The target was a response regulator from Bacteroidota.

Target sequence: MKHINSTCLIDDDHIFIYAVKRILKTSQLCDDFTVFNNGEDAINGLKKAVTEKQHIPDLILLDINMPIMDGWQFLDEFKKLKTSKKITLYIVSSSVDPADLNKAKEYEQITDFIVKPITRSNLIKTLEQIDIGQ

Starting binder sequence: NEEEIKEARDKYAIEFLELLLDGESVVEVLRKAKREAEKMAKSSERGREIAISFLEALNRYIALVVGGDEEYEQ

Here is the predicted structure of the unmutated complex.
């Protein structure tokens, strides 16, 4: 049974993207995905979706360490967007140091962190707990 | 070049991760991956670089696709 209507993956790691999409589909958590490989493409795509009143994602999985525009720069632009619904956003990172955790507290948009490598069970448990408020 | 090595790494890592996602055992998939890596390494220096890189990528993501230790904690 599908739980999340659409997921936006913002990450330049194609292996992670493939695995997450496959896991969410086979677990019936989500089968509708949009992918961006850097923050600049992501913010431009989301701005276009908002401006043209197109479907916006329920969930964003955002990598911090990306080329061109990192995840913090993306968040600075993302918080300026006025969306028709609340978007659940998880930061995905290869490591979490205290400075990043403290910086994340400055962003109301961040629901929590997911640290790579993550197991399938932890990914599913984390995402099953999301209350996608309509 | 490095871009071509990254593309090949991703292709091979995904192929073997797909086998895990389809239910093949970790032991059998890793054995198949090592065999393929050996073939690549014998073919050329570029093949060797790809082989090392794709095995590293496969190992990095194996826990994500096989359920990991947490299936014992239910």
């Amino acid at each position: 049974m599908k739980h999340i209507n659409s997921t936006c993956l913002i990450d330049d790691d194609h292996i992670f993207i493939y695995a997450v999409k496959r896991i969410l589909k086979t677990s019936q958590l989500c089968d509708d995905f949009t992918v961006f490989n850097n923050g600049e493409d992501a913010i431009n795509g989301l701005k276009k979706a908002v401006t043209e009143k197109q479907h916006i994602p329920d969930l964003i999985l955002l990598d911090i360490n990306m080329p061109i525009m990192d995840g913090w720069q993306f968040l600075d632009e993302f918080k300026k967007l006025k969306t028709s619904k609340k978007i659940t956003l998880y930061i995905v990172s290869s490591s979490v140091d205290p400075a990043d955790l403290n910086k994340a507290k400055e962003y109301e948009q961040i629901t929590d962190f997911i640290v790579k490598p993550i197991t399938r069970s932890n990914l599913i448990k984390t995402l099953e707990q999301i209350d996608i408020g309509q | 070049n490095e871009e071509e090595i990254k593309e090949a790494r991703d292709k091979y890592a995904i192929e073997f991760l797909e086998l895990l996602l389809d239910g093949e055992s970790v032991v059998e998939v890793l054995r198949k991956a090592k065999r393929e890596a050996e073939k690549m390494a014998k073919s050329s220096e570029r093949g060797r670089e790809i082989a090392i890189s794709f095995l590293e990528a496969l190992n990095r993501y194996i826990a994500l696709v096989v359920g990991g230790d947490e299936e014992y904690e239910q």

Nothing here was measured: all structures and effects on binding are computed predictions.

## Variant 1

L21F, in the binder's first helix, improved predicted binding over the starting design. Leucine had touched only target R22, whereas phenylalanine lay against target Y18, A19, R22 and I23. The broader ring probably covered this largely nonpolar helical surface better. Binder L64 also gained a backbone hydrogen bond to target I118. The change was carried forward.

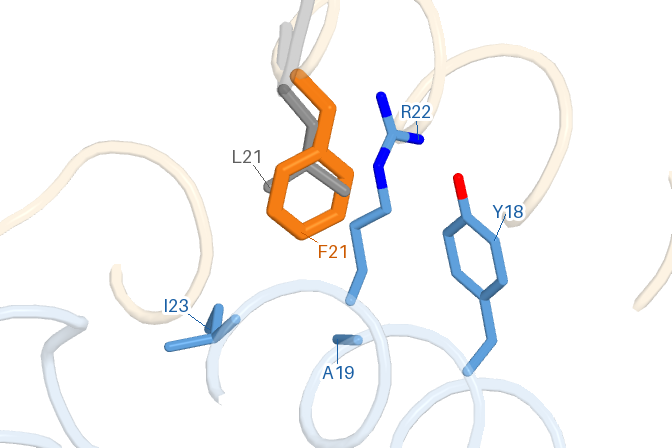
L21F beside target Y18, A19, R22 and I23, with the old side chain gray, the new one orange and target residues blue. Here and below, any dashes link polar atoms that lie close in one sampled model; the text follows the consensus of the predictions, so the two can differ.

## Variant 2

With A13L+L64Q+G67N, predicted binding was greatly reduced, and the changes were dropped. Binder A13 had rested on target I15, L64 had sat among target F16, A19, I23 and I118, and the backbone of loop residue G67 had hydrogen-bonded to target R120 and S121. The variant could not be placed reliably, so neither its contacts nor the change responsible could be identified.

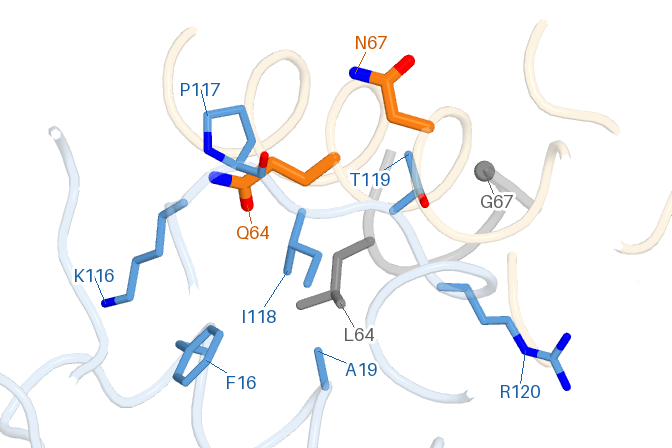
L64Q+G67N overlaid on the earlier pose, near target F16, A19 and K116 through R120.

## Variant 3

A13E+E18H+R60H sharply reduced predicted binding and left the complex uncertain. In the best design so far, binder A13 and E18 met target I15 and Y18 respectively, while binder R60, in the third helix, grazed target P117. A charge beside nonpolar I15 may have been costly, but this variant did not separate the changes.

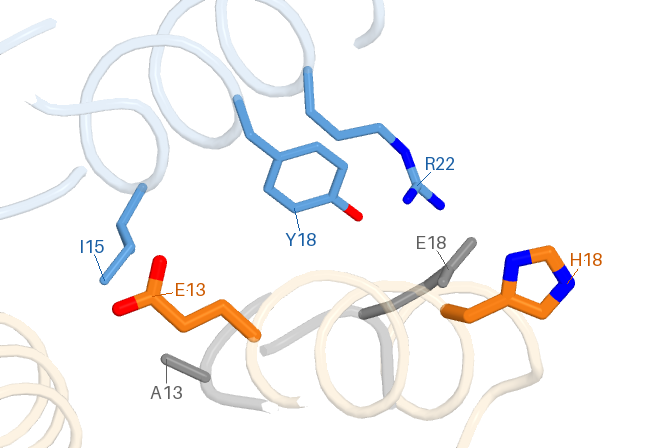
A13E+E18H superimposed on the earlier pose, with target I15, Y18 and R22.

## Variant 4

On its own, L64Q greatly reduced predicted binding. Leucine had reached from the third helix to target F16, A19, I23 and I118. Glutamine stayed in that patch, touching target P117 and hydrogen-bonding to the I118 backbone, but lost I23. Hydrogen bonds from binder D10 to target H14 and from binder A63 to target R120 also disappeared. The new bond apparently could not repay the cost of putting a polar amide among hydrophobic side chains. Leucine was retained.

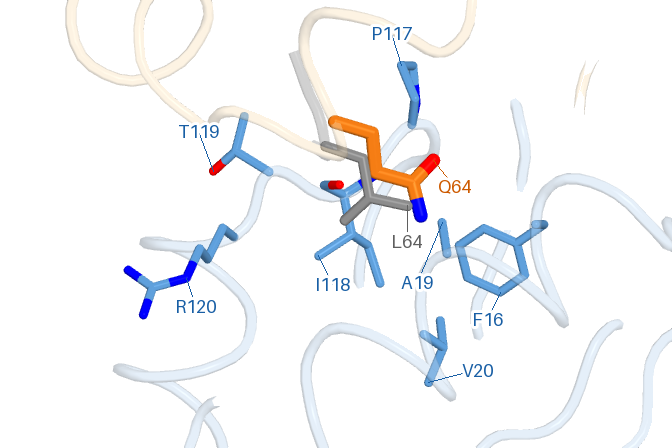
L64Q among target F16, A19, V20 and P117 through R120.

## Variant 5

Predicted binding was essentially unchanged by A63V, which was not adopted. Alanine and valine at this third-helix position both made a backbone hydrogen bond to target R120, and the extra methyl groups found no new contact.

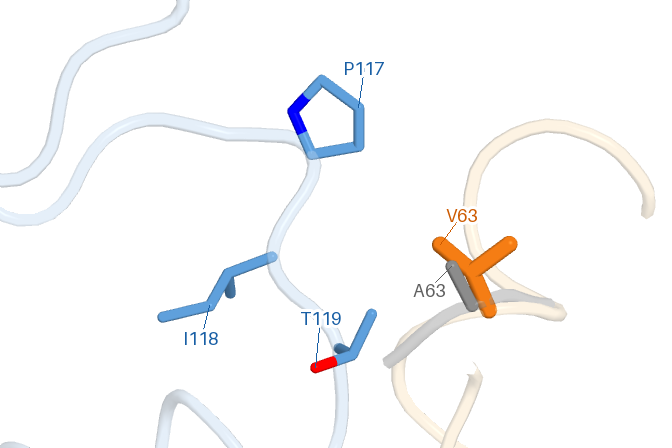
A63V next to target P117, I118 and T119.

## Variant 6

E45K+R60Y+E73L improved predicted binding, and all three changes joined L21F in the best design so far. Where arginine had only brushed target P117, tyrosine settled against it, although binder L64 lost its packing with target I118. Binder positions 45 and 73, in the third and fourth helices, had no consistent target contact before or after. Aromatic rings stack well on proline, making R60Y the likeliest contributor, but it was never tested alone.

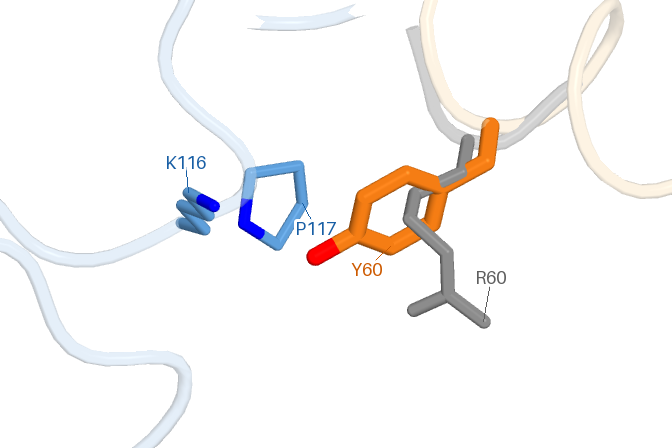
R60Y beside target K116 and P117.

## Variant 7

A large reduction in predicted binding followed E18D+L64Q+G67S, and the set was discarded. Binder D18 preserved the glutamate's hydrogen bond to target Y18 and salt bridge to target R22. Binder Q64, however, gave up target F16, A19, I23 and the backbone bond to R120, touching only P117. Binder S67 lost glycine's backbone bond to target S121 and merely skimmed T119. Given variant 4, L64Q could plausibly account for much of the loss.

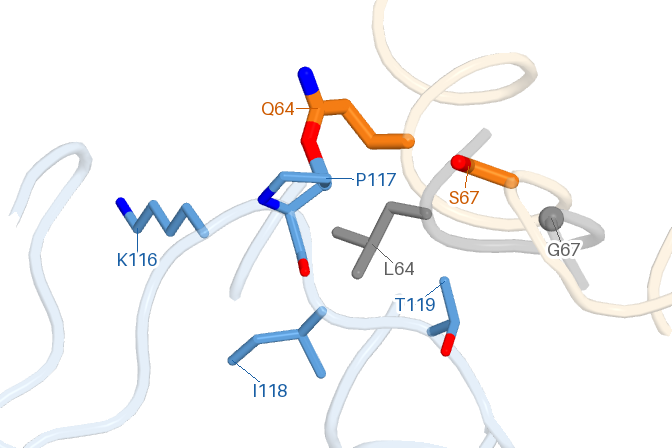
L64Q+G67S near target K116 through T119, with the old binder overlaid on the new pose.

## Variant 8

D10Y+E18W+Y61N reduced predicted binding severely, leaving no dependable model of the complex. Binder D10 had hydrogen-bonded to target H14, and binder E18 had paired with target Y18 and R22. Binder Y61 had hydrogen-bonded to target D13 while covering I15 and F16. Asparagine was probably too small and polar to replace that ring, though either bulky addition to the first helix could also have hurt.

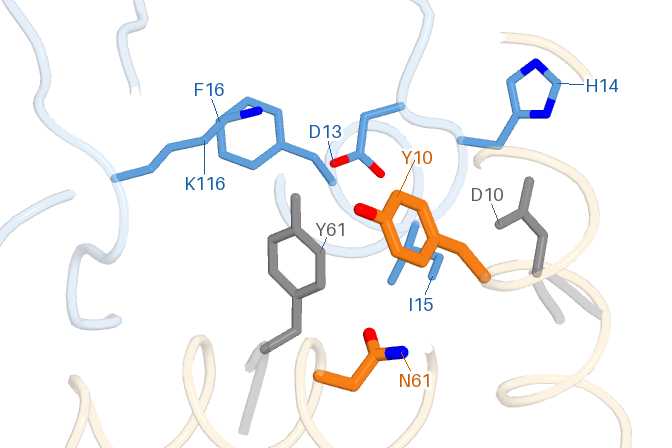
D10Y+Y61N placed on the earlier pose, with target D13, H14, I15, F16 and K116.

## Variant 9

F21E greatly reduced predicted binding. Phenylalanine had spanned target Y18, A19, R22 and I23, but with glutamate the binder had no reliable placement. Although an acid might in principle pair with target R22, the result suggested that this site favored nonpolar coverage, which leucine supplied in part and phenylalanine more fully.

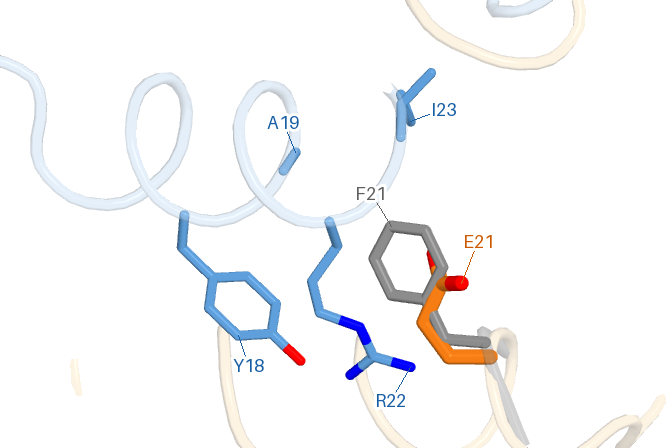
F21E overlaid on the earlier pose, facing target Y18, A19, R22 and I23.

## Variant 10

The single change A13E was enough to reduce predicted binding sharply. Alanine's methyl group had fitted against target I15, while the glutamate variant yielded no trustworthy contacts. Size, charge or both may have been at fault. Crowding would also fit the loss with leucine in variant 2, although other changes accompanied it there.

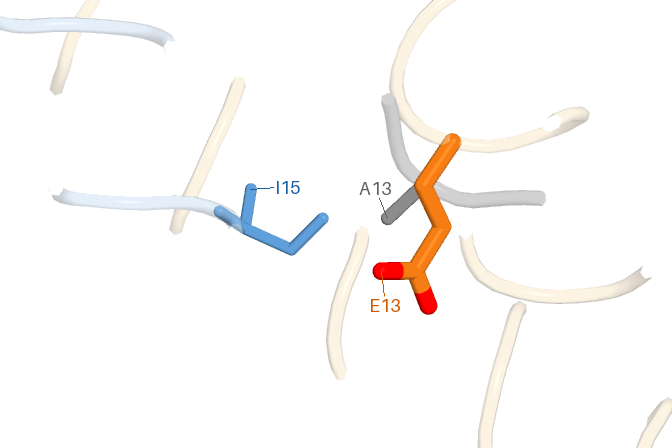
A13E beside target I15.

## Variant 11

Predicted binding was greatly reduced by D10E+E18D+F21L, and the binder's position became uncertain. The acid swaps kept their charge but altered their reach toward target H14 at binder position 10, and toward target Y18 and R22 at binder position 18. F21L removed the ring gained in variant 1. That reversal probably contributed, but its share could not be separated from the others.

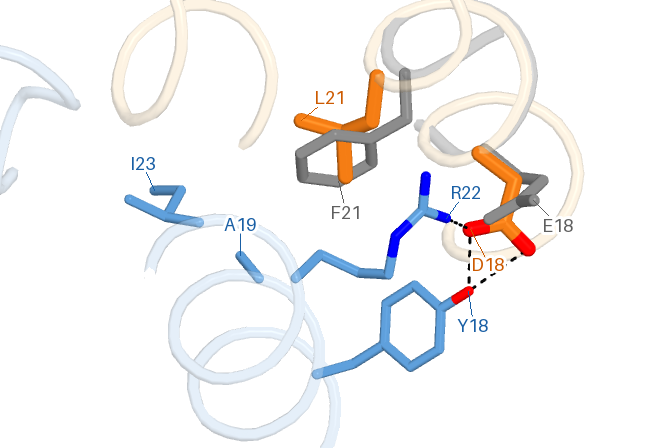
E18D+F21L with target Y18, A19, R22 and I23.

## Variant 12

L64A strongly reduced predicted binding. Alanine touched only target P117, losing leucine's contacts with target F16, A19 and I23. The backbone bonds from binder positions 63 and 64 to target R120 went too, and a new hydrogen bond from binder Y60 to the target K116 backbone did not compensate. Together with L64Q, this suggested that the position needed bulk as well as nonpolar character.

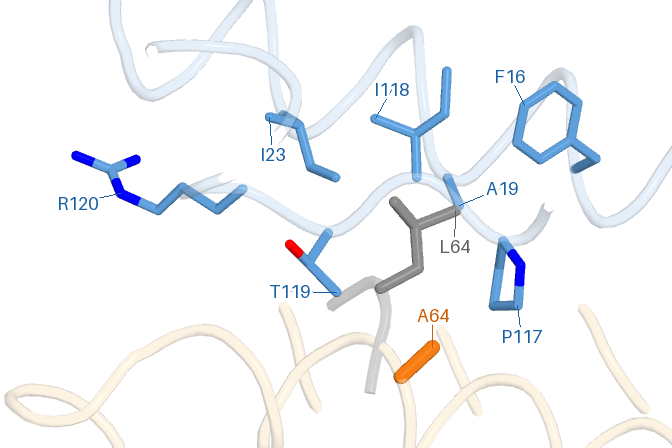
L64A amid target F16, A19, I23 and P117 through R120.

## Variant 13

K6F+D10E+L64F reduced predicted binding and was set aside. Binder F64 kept leucine's contacts and extended to target V20, I118, T119 and L123. Yet binder F21 lost target A19, and binder A63 lost its bond to target R120, perhaps because the larger ring shifted the helices. Binder E10 still hydrogen-bonded to target H14 but came close to the like charge of target D13. Binder F6 lost lysine's faint contact with target D12 and H14. Crowding or repulsion could have outweighed the added packing.

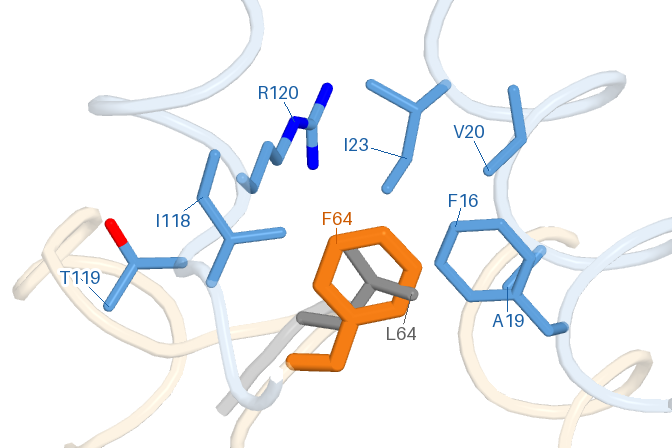
L64F against target F16, A19, V20, I23 and I118 through R120.

## Variant 14

A63P improved predicted binding and was added to the best design so far. Proline made the same backbone hydrogen bond to target R120 as alanine, so the contacts did not explain the gain. Its ring may have held the backbone in a suitable shape, a restraint that valine in variant 5 would not have imposed.

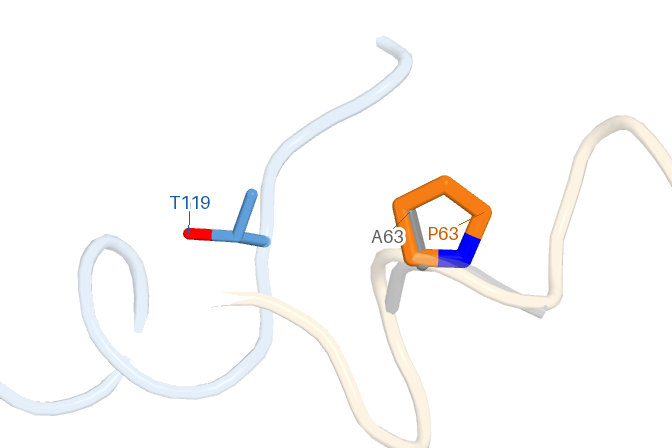
A63P next to target T119.

## Variant 15

With I14L+Y60I+L64E, predicted binding was heavily reduced and no credible arrangement emerged. Binder I14 had contacted target I15 and Y18, binder Y60 had lain on target P117, and binder L64 had occupied the patch of target F16, A19 and I23. Since a neutral amide was already poorly tolerated at position 64, a charge there was the leading suspect, though it was not isolated.

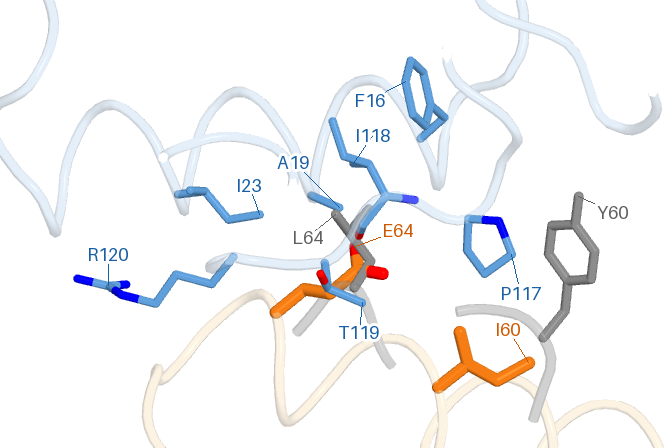
Y60I+L64E superimposed on the earlier pose, with target F16, A19, I23 and P117 through R120.

## Variant 16

L17F, in the first helix, reduced predicted binding and was not kept. Leucine had scarcely reached target I15, and phenylalanine made fuller contact. Binder E18 and P63 also gained packing against target Y18 and T119 respectively. However, backbone bonds from binder L64 to target R120 and from binder G67 to target S121 were lost. The added bulk may have tilted the binder away from those partners.

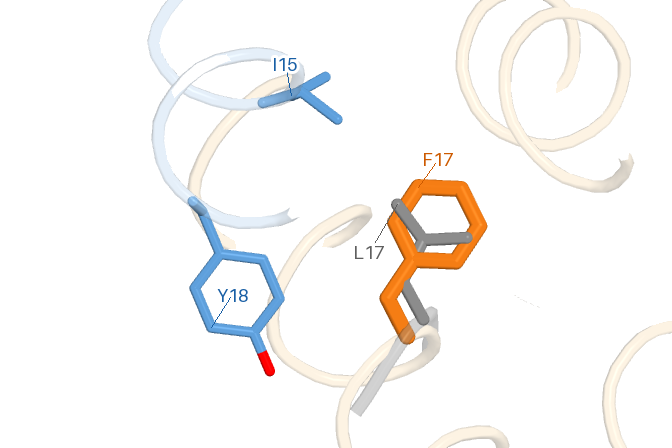
L17F near target I15 and Y18.

## Final design

The best design overall was variant 14, carrying L21F+E45K+R60Y+A63P+E73L. Its predicted binding was greatly improved over the start, and its interface was modelled with confidence.

Final binder sequence: NEEEIKEARDKYAIEFLELLFDGESVVEVLRKAKREAEKMAKSSKRGREIAISFLEALNYYIPLVVGGDEEYLQ

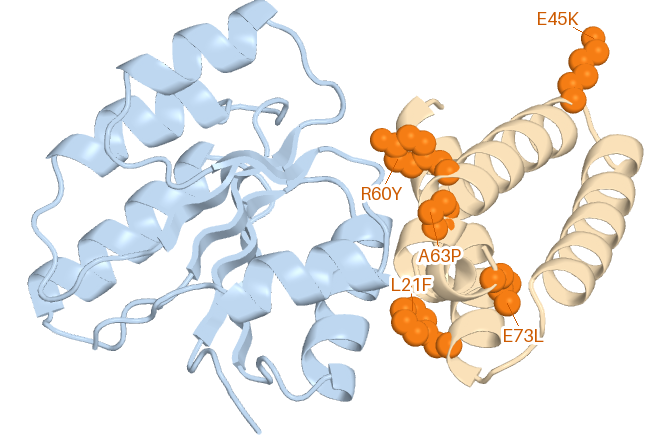
The final complex, with the target pale blue, the binder pale orange and side chains that differ from the start as orange spheres.

The predictions favored a binder that covered the target's nonpolar helical face, from I15 to I23, with well-fitted hydrophobic side chains. The clearest preferences were phenylalanine at binder position 21, leucine at 64 and a small alanine at 13. Tyrosine at 60, against target P117, was supported only as part of a group. Binder D10, I14 and Y61 completed the cover around target I15, with Y61 also hydrogen-bonding to target D13, though none was changed alone.

The models also favored backbone hydrogen bonds from binder positions 63, 64 and 67 to target R120 and S121, with proline preferred at 63 and glycine retained at 67. They argued against glutamate at binder positions 13 and 21, a polar or very small side chain at 64, and phenylalanine at 17. Extra packing brought no predicted benefit in the variants where it came with the loss of those backbone bonds.